Fitting an antibody Fv to the helical face of YlqD

The problem at this site on YlqD, a protein from Pectinatus, is how to bind a helical surface crowded with charges of both signs. Lysines, arginines and glutamates are comfortable in water, so a binder that covers them has to make up for the water it displaces, while also fitting the nonpolar side chains among them.

The target sequence, which may be one domain of the protein: MDSITLQSPVTVKAKVTEKFKTDMLFNLKREIEKIDAEVSHIDKDMKQLLAEENNDMQRVSAMLQRMEEEKHKRLSYKENLNHKIADTEGLEIGAEVVQGTLQRLIEIKVGDMMPEIMNTELLVEDGKIIEMRA

The starting Fv: VH: QVQLQQSGPRLVRPSQTLSLTCAISGDSIDSIKAYWSWIRQSPSRGLEWLGRTNFLLGQTNYYAVSVKSRITVNPDTSRNQFTLQLNSVTPEDTALYYCARMSRGEDAPDAFDYWGQGTLVTVSS VL: QSALTQPASVSGSPGQSITISCTGTSSDVGGLLYLSWYQQHPDKAPKVLLYDVSKRPSGVSSRFSGSKSGNTASLTISGLQAEDQADYHCSSYASSFLWVFGGGTKLTVL

Backbone model:
Amino acid sequence: MDSITLQSPVTVKAKVTEKFKTDMLFNLKREIEKIDAEVSHIDKDMKQLLAEENNDMQRVSAMLQRMEEEKHKRLSYKENLNHKIADTEGLEIGAEVVQGTLQRLIEIKVGDMMPEIMNTELLVEDGKIIEMRA
Amino acid sequence: QVQLQQSGPRLVRPSQTLSLTCAISGDSIDSIKAYWSWIRQSPSRGLEWLGRTNFLLGQTNYYAVSVKSRITVNPDTSRNQFTLQLNSVTPEDTALYYCARMSRGEDAPDAFDYWGQGTLVTVSS
Amino acid sequence: QSALTQPASVSGSPGQSITISCTGTSSDVGGLLYLSWYQQHPDKAPKVLLYDVSKRPSGVSSRFSGSKSGNTASLTISGLQAEDQADYHCSSYASSFLWVFGGGTKLTVL
């Protein structure tokens, strides 16, 4: 056996730029707009349910509880988005943030140095790979 | 240029699991500027959104109510791809299956801007 | 039945303008949130034409325009050409982080 082929992880990091922050904030704020519209819709539906005639109060109470649970899930998600907005606003230009992991195929043989094989990172700036680290 | 390349079997027997793969090039599956979806098309139902995976607030999935009990969308960050797994299929699941990217950037936000070529899957004994 | 209703077919002659409607029929989609339009030629994947009701992505002809009034959105194709013969789909956000498509409209260029 002369060599073997392995999958090895590659850490992908983004270098924070003004564009990076602008794009992240645009995405997060647009997601919040969607949630705000949906919460408004749930509030309107709850008001309409309460205005209907011939209602079984046990059925109405159960439906309202379900609607409140759905509203709460959305408000909790919005809170998480607001936390990420604050985190993004606080990022320093030039900081590095982990984006995820890719895999590469590597061929290894007797004599190879394990640290060089196992510690690969890609640094990405505005979509462009600007550095590869071993 | 973003490309989505689909693979998987074209014939599946009833009660089995349909499994399709979408490989991504020109973008990263864990990008916060994209959501990754499966959409199918049939003459009787037209285009039908099935579900998505995304990484905006960590890895999360959302599924259409009609398939929620049977569907899984699995991201594979190590291979930059995502899979559709639809359990307990019936002939009504016969359709042309697409993977698609939903843009979250400034150009075409909340629209499906890149699609795979489609895979026609027939569910038949 | 789709929550977004489109006419099954429309037709027009070269050079004319035509309009395709998309109507939200339930409370979830009546607002037509983040409404987008797609063109699909036979044996091809859909291609995005419009987002946010009326905005064109880079590379889409200005012959395609969109509008919304009440719970109905409209795609207008001006200066109709033979290559516009295709299926057209609308899509909108629905509640619970779900997306829906309209039933589709077949455009025939006469």

The structures here are modelled, and every statement about binding is a prediction drawn from those models, with nothing measured. Numbering is sequential along each chain and follows no antibody scheme. Binder residues carry VH or VL, and residues without a prefix belong to the target. Each candidate is made from the template, meaning the best design so far, and is compared with it.

The first candidate is VH S28F, in CDR-H1, where the serine has no steady contact with the target. Predicted affinity increases, and this becomes the template. The phenylalanine lies against V12 and L102 on the target's strands. It probably helps by covering nonpolar surface that a small polar side chain cannot reach.

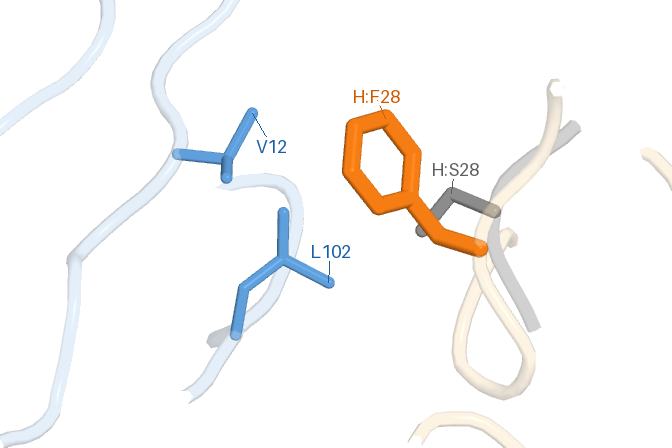
VH S28F is shown with V12 and L102, the old side chain in gray, the new one in orange and target residues in blue. In every panel, a dashed line is a polar contact in that particular model; the discussion ignores those that don't recur across predictions.

Next is VL G30L, at a CDR-L1 glycine that makes no lasting contact. This is a better predicted binder and is carried forward. The leucine rests on A37 and E38, and its neighbors engage too: VL V29 meets H41, VL L33 meets K34, and VL Y34 hydrogen bonds to the R30 backbone. The benefit may come from both the added side chain and a better seated loop, since leucine allows less backbone freedom than glycine.

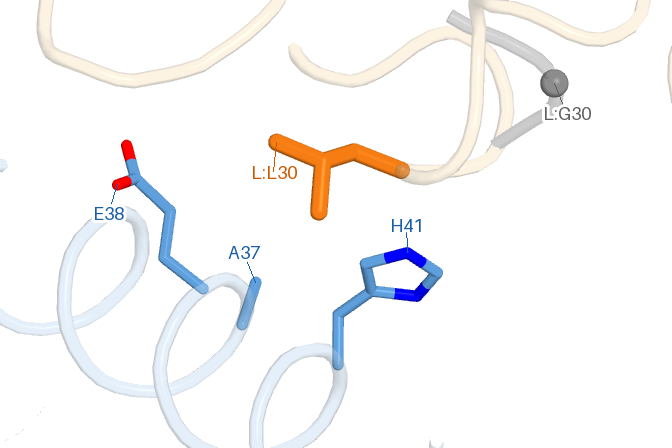
VL G30L is shown with A37, E38 and H41, with the old binder laid onto the new pose.

VH D30N removes the charge from a CDR-H1 aspartate that only grazes Q99, G100 and T101. Predicted affinity is about the same, so the template stays. The asparagine hydrogen bonds to the Q99 backbone, but some CDR-L1 contacts disappear and VH R52 ends up near the similarly charged K34. These effects may cancel.

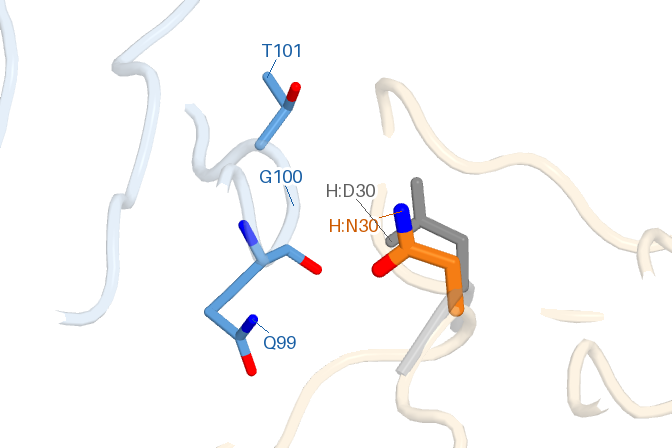
VH D30N is shown beside Q99, G100 and T101.

In CDR-L3, VL F97L replaces a ring that sits against I35 and Y77. The substitution is computed to be neutral and is not kept. Leucine holds on to Y77 while losing I35, which suggests that a smaller hydrophobic side chain does most of the job.

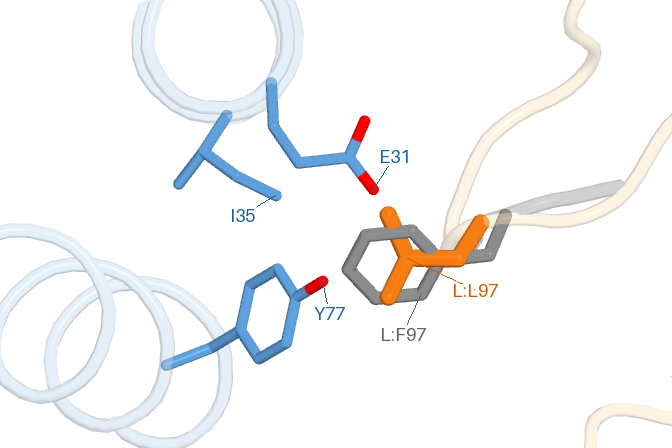
VL F97L is shown with E31, I35 and Y77.

VH D110Q changes the CDR-H3 aspartate that forms salt bridges with R30 and K34. The result is a large predicted loss, and the aspartate stays. The glutamine hydrogen bonds to E38 instead, and the Fv adopts a different pose. A neutral amide cannot offset those positive charges, so the likely reading is that the carboxylate helps set the binder's position on the helix.

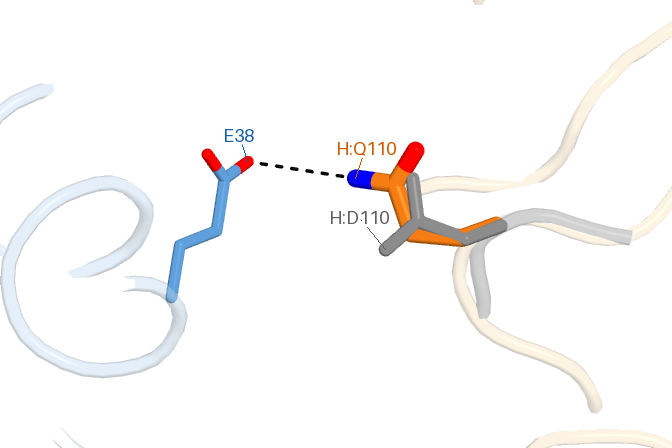
VH D110Q is shown with E38, with the old binder superimposed on the new pose.

VH I32V trims a CDR-H1 residue whose side chain touches M24 and which makes a backbone hydrogen bond with N27. Predicted binding is essentially unchanged, and so is the template. Valine preserves both interactions, so the extra carbon of isoleucine appears dispensable, even though VL L33 loses touch with K34.

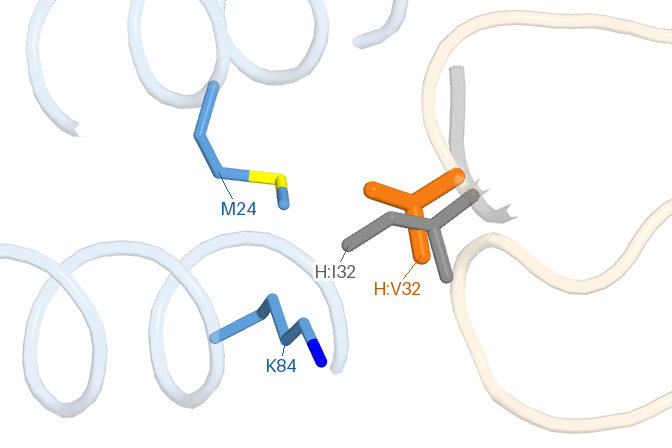
VH I32V is shown with M24 and K84.

VH R104S alters a CDR-H3 arginine that lies on N27, hydrogen bonds to its side chain and backbone, and pairs with E31, while sitting near the positive R30 and K34. Predicted affinity holds roughly level, and the template keeps arginine. Serine still touches and hydrogen bonds to N27. The salt bridge goes, but so does the repulsion, so the arginine's charge may be worth little on balance.

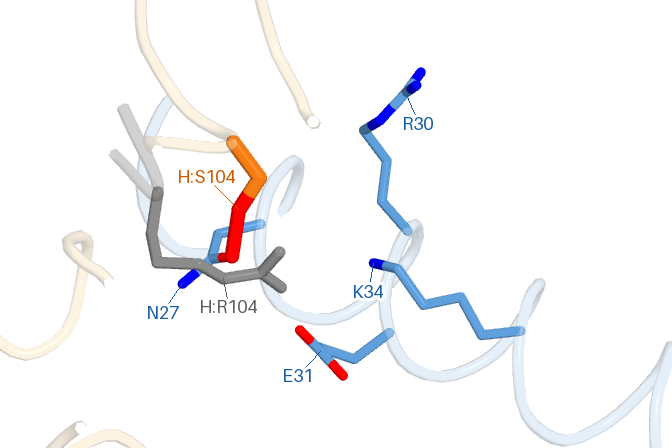
VH R104S is shown among N27, R30, E31 and K34.

With VH L57T, the substitution falls on a CDR-H2 leucine nestled against Y77, N80, L81 and K84. It is predicted to weaken binding and is dropped. Threonine only brushes K84, and the adjacent VH L56 loses its contact with L81. A shorter, more polar side chain seems unable to fill this patch.

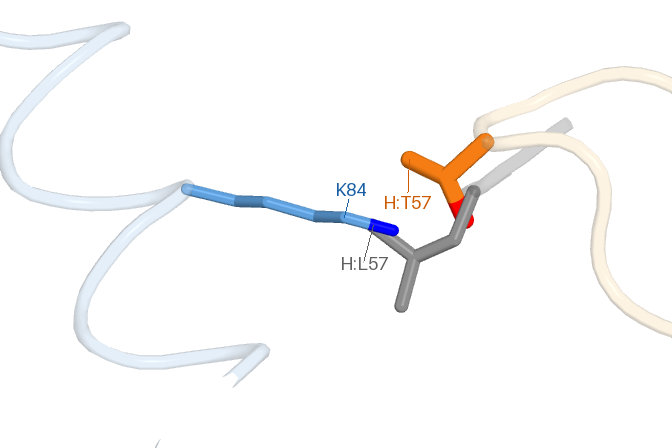
VH L57T is shown with K84, with the old binder laid onto the new pose.

The next candidate is VH K33F + VL S96A. The CDR-H1 lysine forms a salt bridge with D23, while the CDR-L3 serine hydrogen bonds to R74 and, through its backbone, to E38. The pair is computed to be favorable and becomes the template. The phenylalanine spreads over F20, D23 and M24, and the alanine keeps the backbone bond but gives up R74. Burying nonpolar surface plausibly outweighs the lost salt bridge, though neither substitution is tested alone and neither can be given the credit.

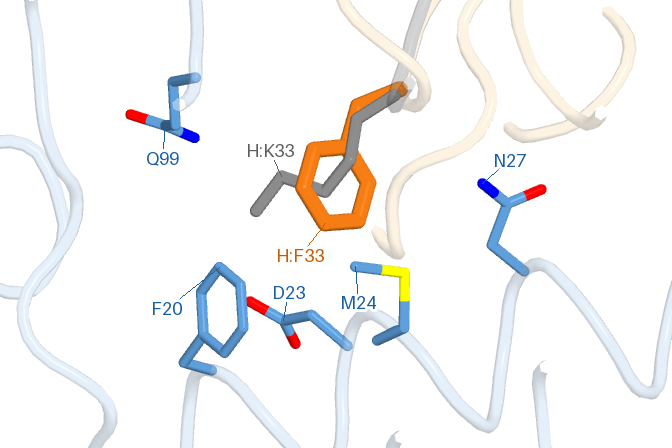
VH K33F is shown with F20, D23, M24, N27 and Q99.

VH Y35S + VH P109D changes a CDR-H1 tyrosine that hydrogen bonds to E31 and a CDR-H3 proline that rests on F26 and R30. Predicted affinity decreases sharply, and the template stands. Serine makes no steady contact, aspartate only skims F26 and R30, and VH R104 loses its hydrogen bonds to N27. The new acid forms no salt bridge despite having R30 nearby. Lost packing, lost hydrogen bonding and a looser loop could all contribute.

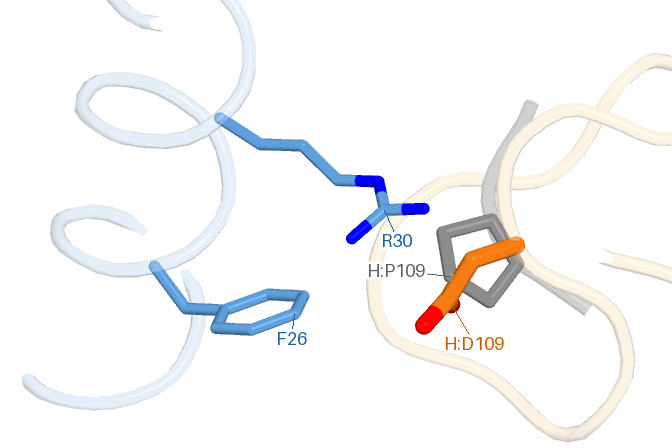
VH P109D is shown with F26 and R30.

VH Y35F + VL Y93A takes away the hydroxyl that bonds to E31, along with a CDR-L3 tyrosine that lies along K34 and E38 and hydrogen bonds to E38. This is a far poorer predicted binder and is set aside. Neither new residue keeps a steady contact. The pose shifts, and despite some new contacts elsewhere, VH F33 leaves F20 and D23 and VH I32 loses its bond to N27. One or both tyrosines probably help hold the whole Fv in register.

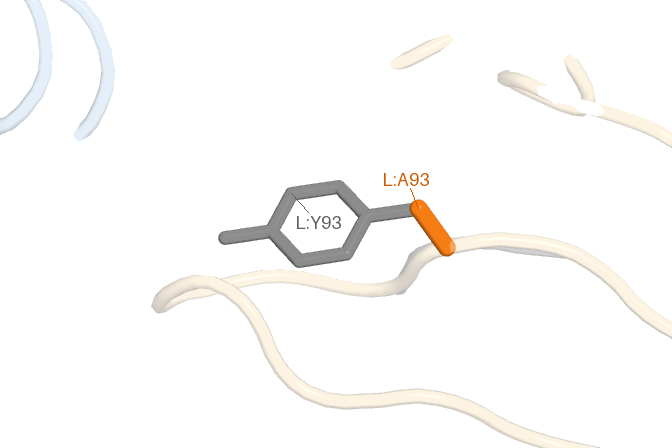
VL Y93A is shown with the old binder laid onto the new pose and no target residue close enough to draw.

VH Y35S + VL Y93N puts small polar residues in place of the same tyrosines, the partners of E31 and of K34 and E38. It is computed to be unfavorable, and the template is retained. Serine again finds no partner, asparagine hydrogen bonds to R74, and a shift in pose pulls VH F33 off F20 and M24. The R74 bond and new CDR-L1 contacts with I42, R66 and M67 may explain why the predicted loss is milder than for the previous pair.

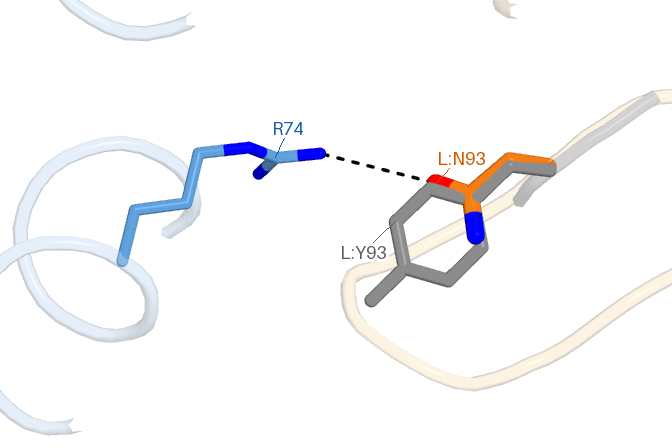
VL Y93N is shown with R74, with the old binder superimposed on the new pose.

VH I32L + VL Y93F changes the isoleucine at M24 and N27 together with the tyrosine at K34 and E38. There is no clear predicted gain or loss, and the pair is not adopted. Leucine keeps the isoleucine's interactions, and phenylalanine stays on K34 while losing E38. The ring at VL 93 may therefore matter more than its hydroxyl, although new packing on E31 by VH Y35 and VH R104 could be compensating.

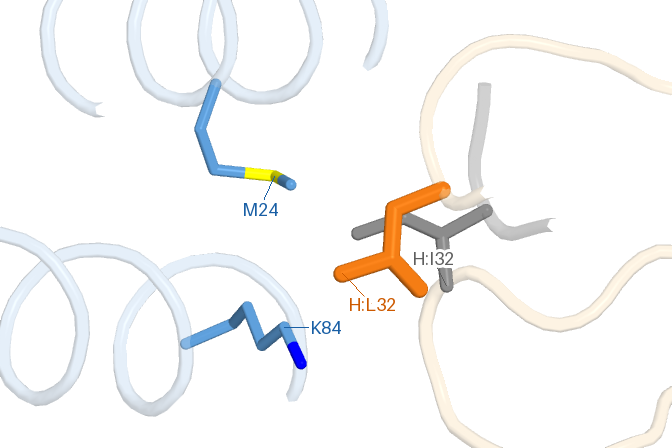
VH I32L is shown with M24 and K84.

VL S95Y enlarges a CDR-L3 serine that makes only glancing contact with E38. Predicted affinity stays about where it is, as does the template. The tyrosine lies against E38, H41 and I42, and the contacts do not explain why that brings no benefit.

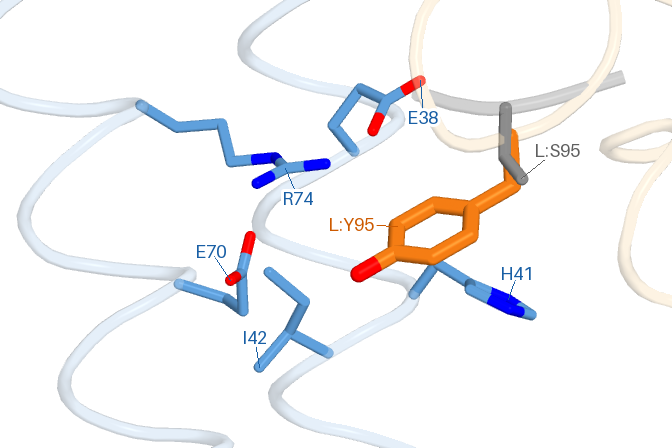
VL S95Y is shown with E38, H41, I42, E70 and R74.

The best design overall is VH S28F + VH K33F + VL G30L + VL S96A. It is a far better predicted binder than the starting Fv, and its interface is modelled with moderate confidence.

Its sequence: VH: QVQLQQSGPRLVRPSQTLSLTCAISGDFIDSIFAYWSWIRQSPSRGLEWLGRTNFLLGQTNYYAVSVKSRITVNPDTSRNQFTLQLNSVTPEDTALYYCARMSRGEDAPDAFDYWGQGTLVTVSS VL: QSALTQPASVSGSPGQSITISCTGTSSDVLGLLYLSWYQQHPDKAPKVLLYDVSKRPSGVSSRFSGSKSGNTASLTISGLQAEDQADYHCSSYASAFLWVFGGGTKLTVL

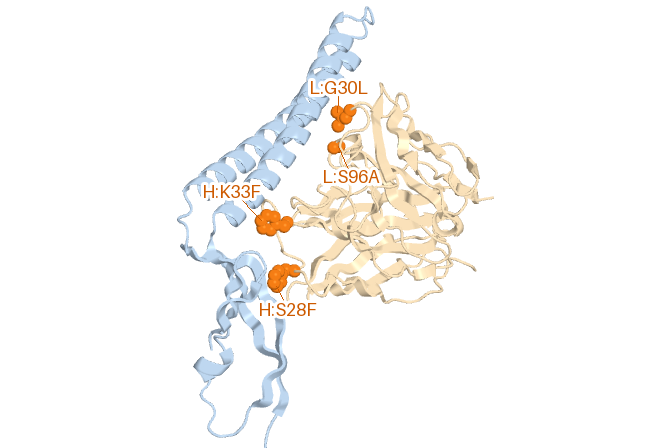
The final complex is shown with the target in pale blue, the binder in pale orange and the side chains that differ from the start as orange spheres.

For this target, the predictions favor hydrophobic contacts around a preserved polar center. That means an aromatic ring at VH 28 for V12 and L102, a leucine at VL 30 for A37 and E38, and a leucine at VH 57 for the patch around Y77 and L81. Phenylalanine at VH 33, over F20 and M24, is favored in combination with alanine at VL 96. In the center, they favor an acid at VH 110 facing R30. On the less direct evidence of paired substitutions, they also favor tyrosine at VH 35 for E31, proline at VH 109 for F26 and R30, and an aromatic ring at VL 93 along K34.

VH 32 and VL 97 tolerate the other hydrophobic side chains tried, and VH 30, VH 104 and VL 95 also show some latitude. The predictions argue against neutralizing VH 110, making VH 57 short and polar, or trading the central tyrosines and proline for side chains that no longer engage the helix.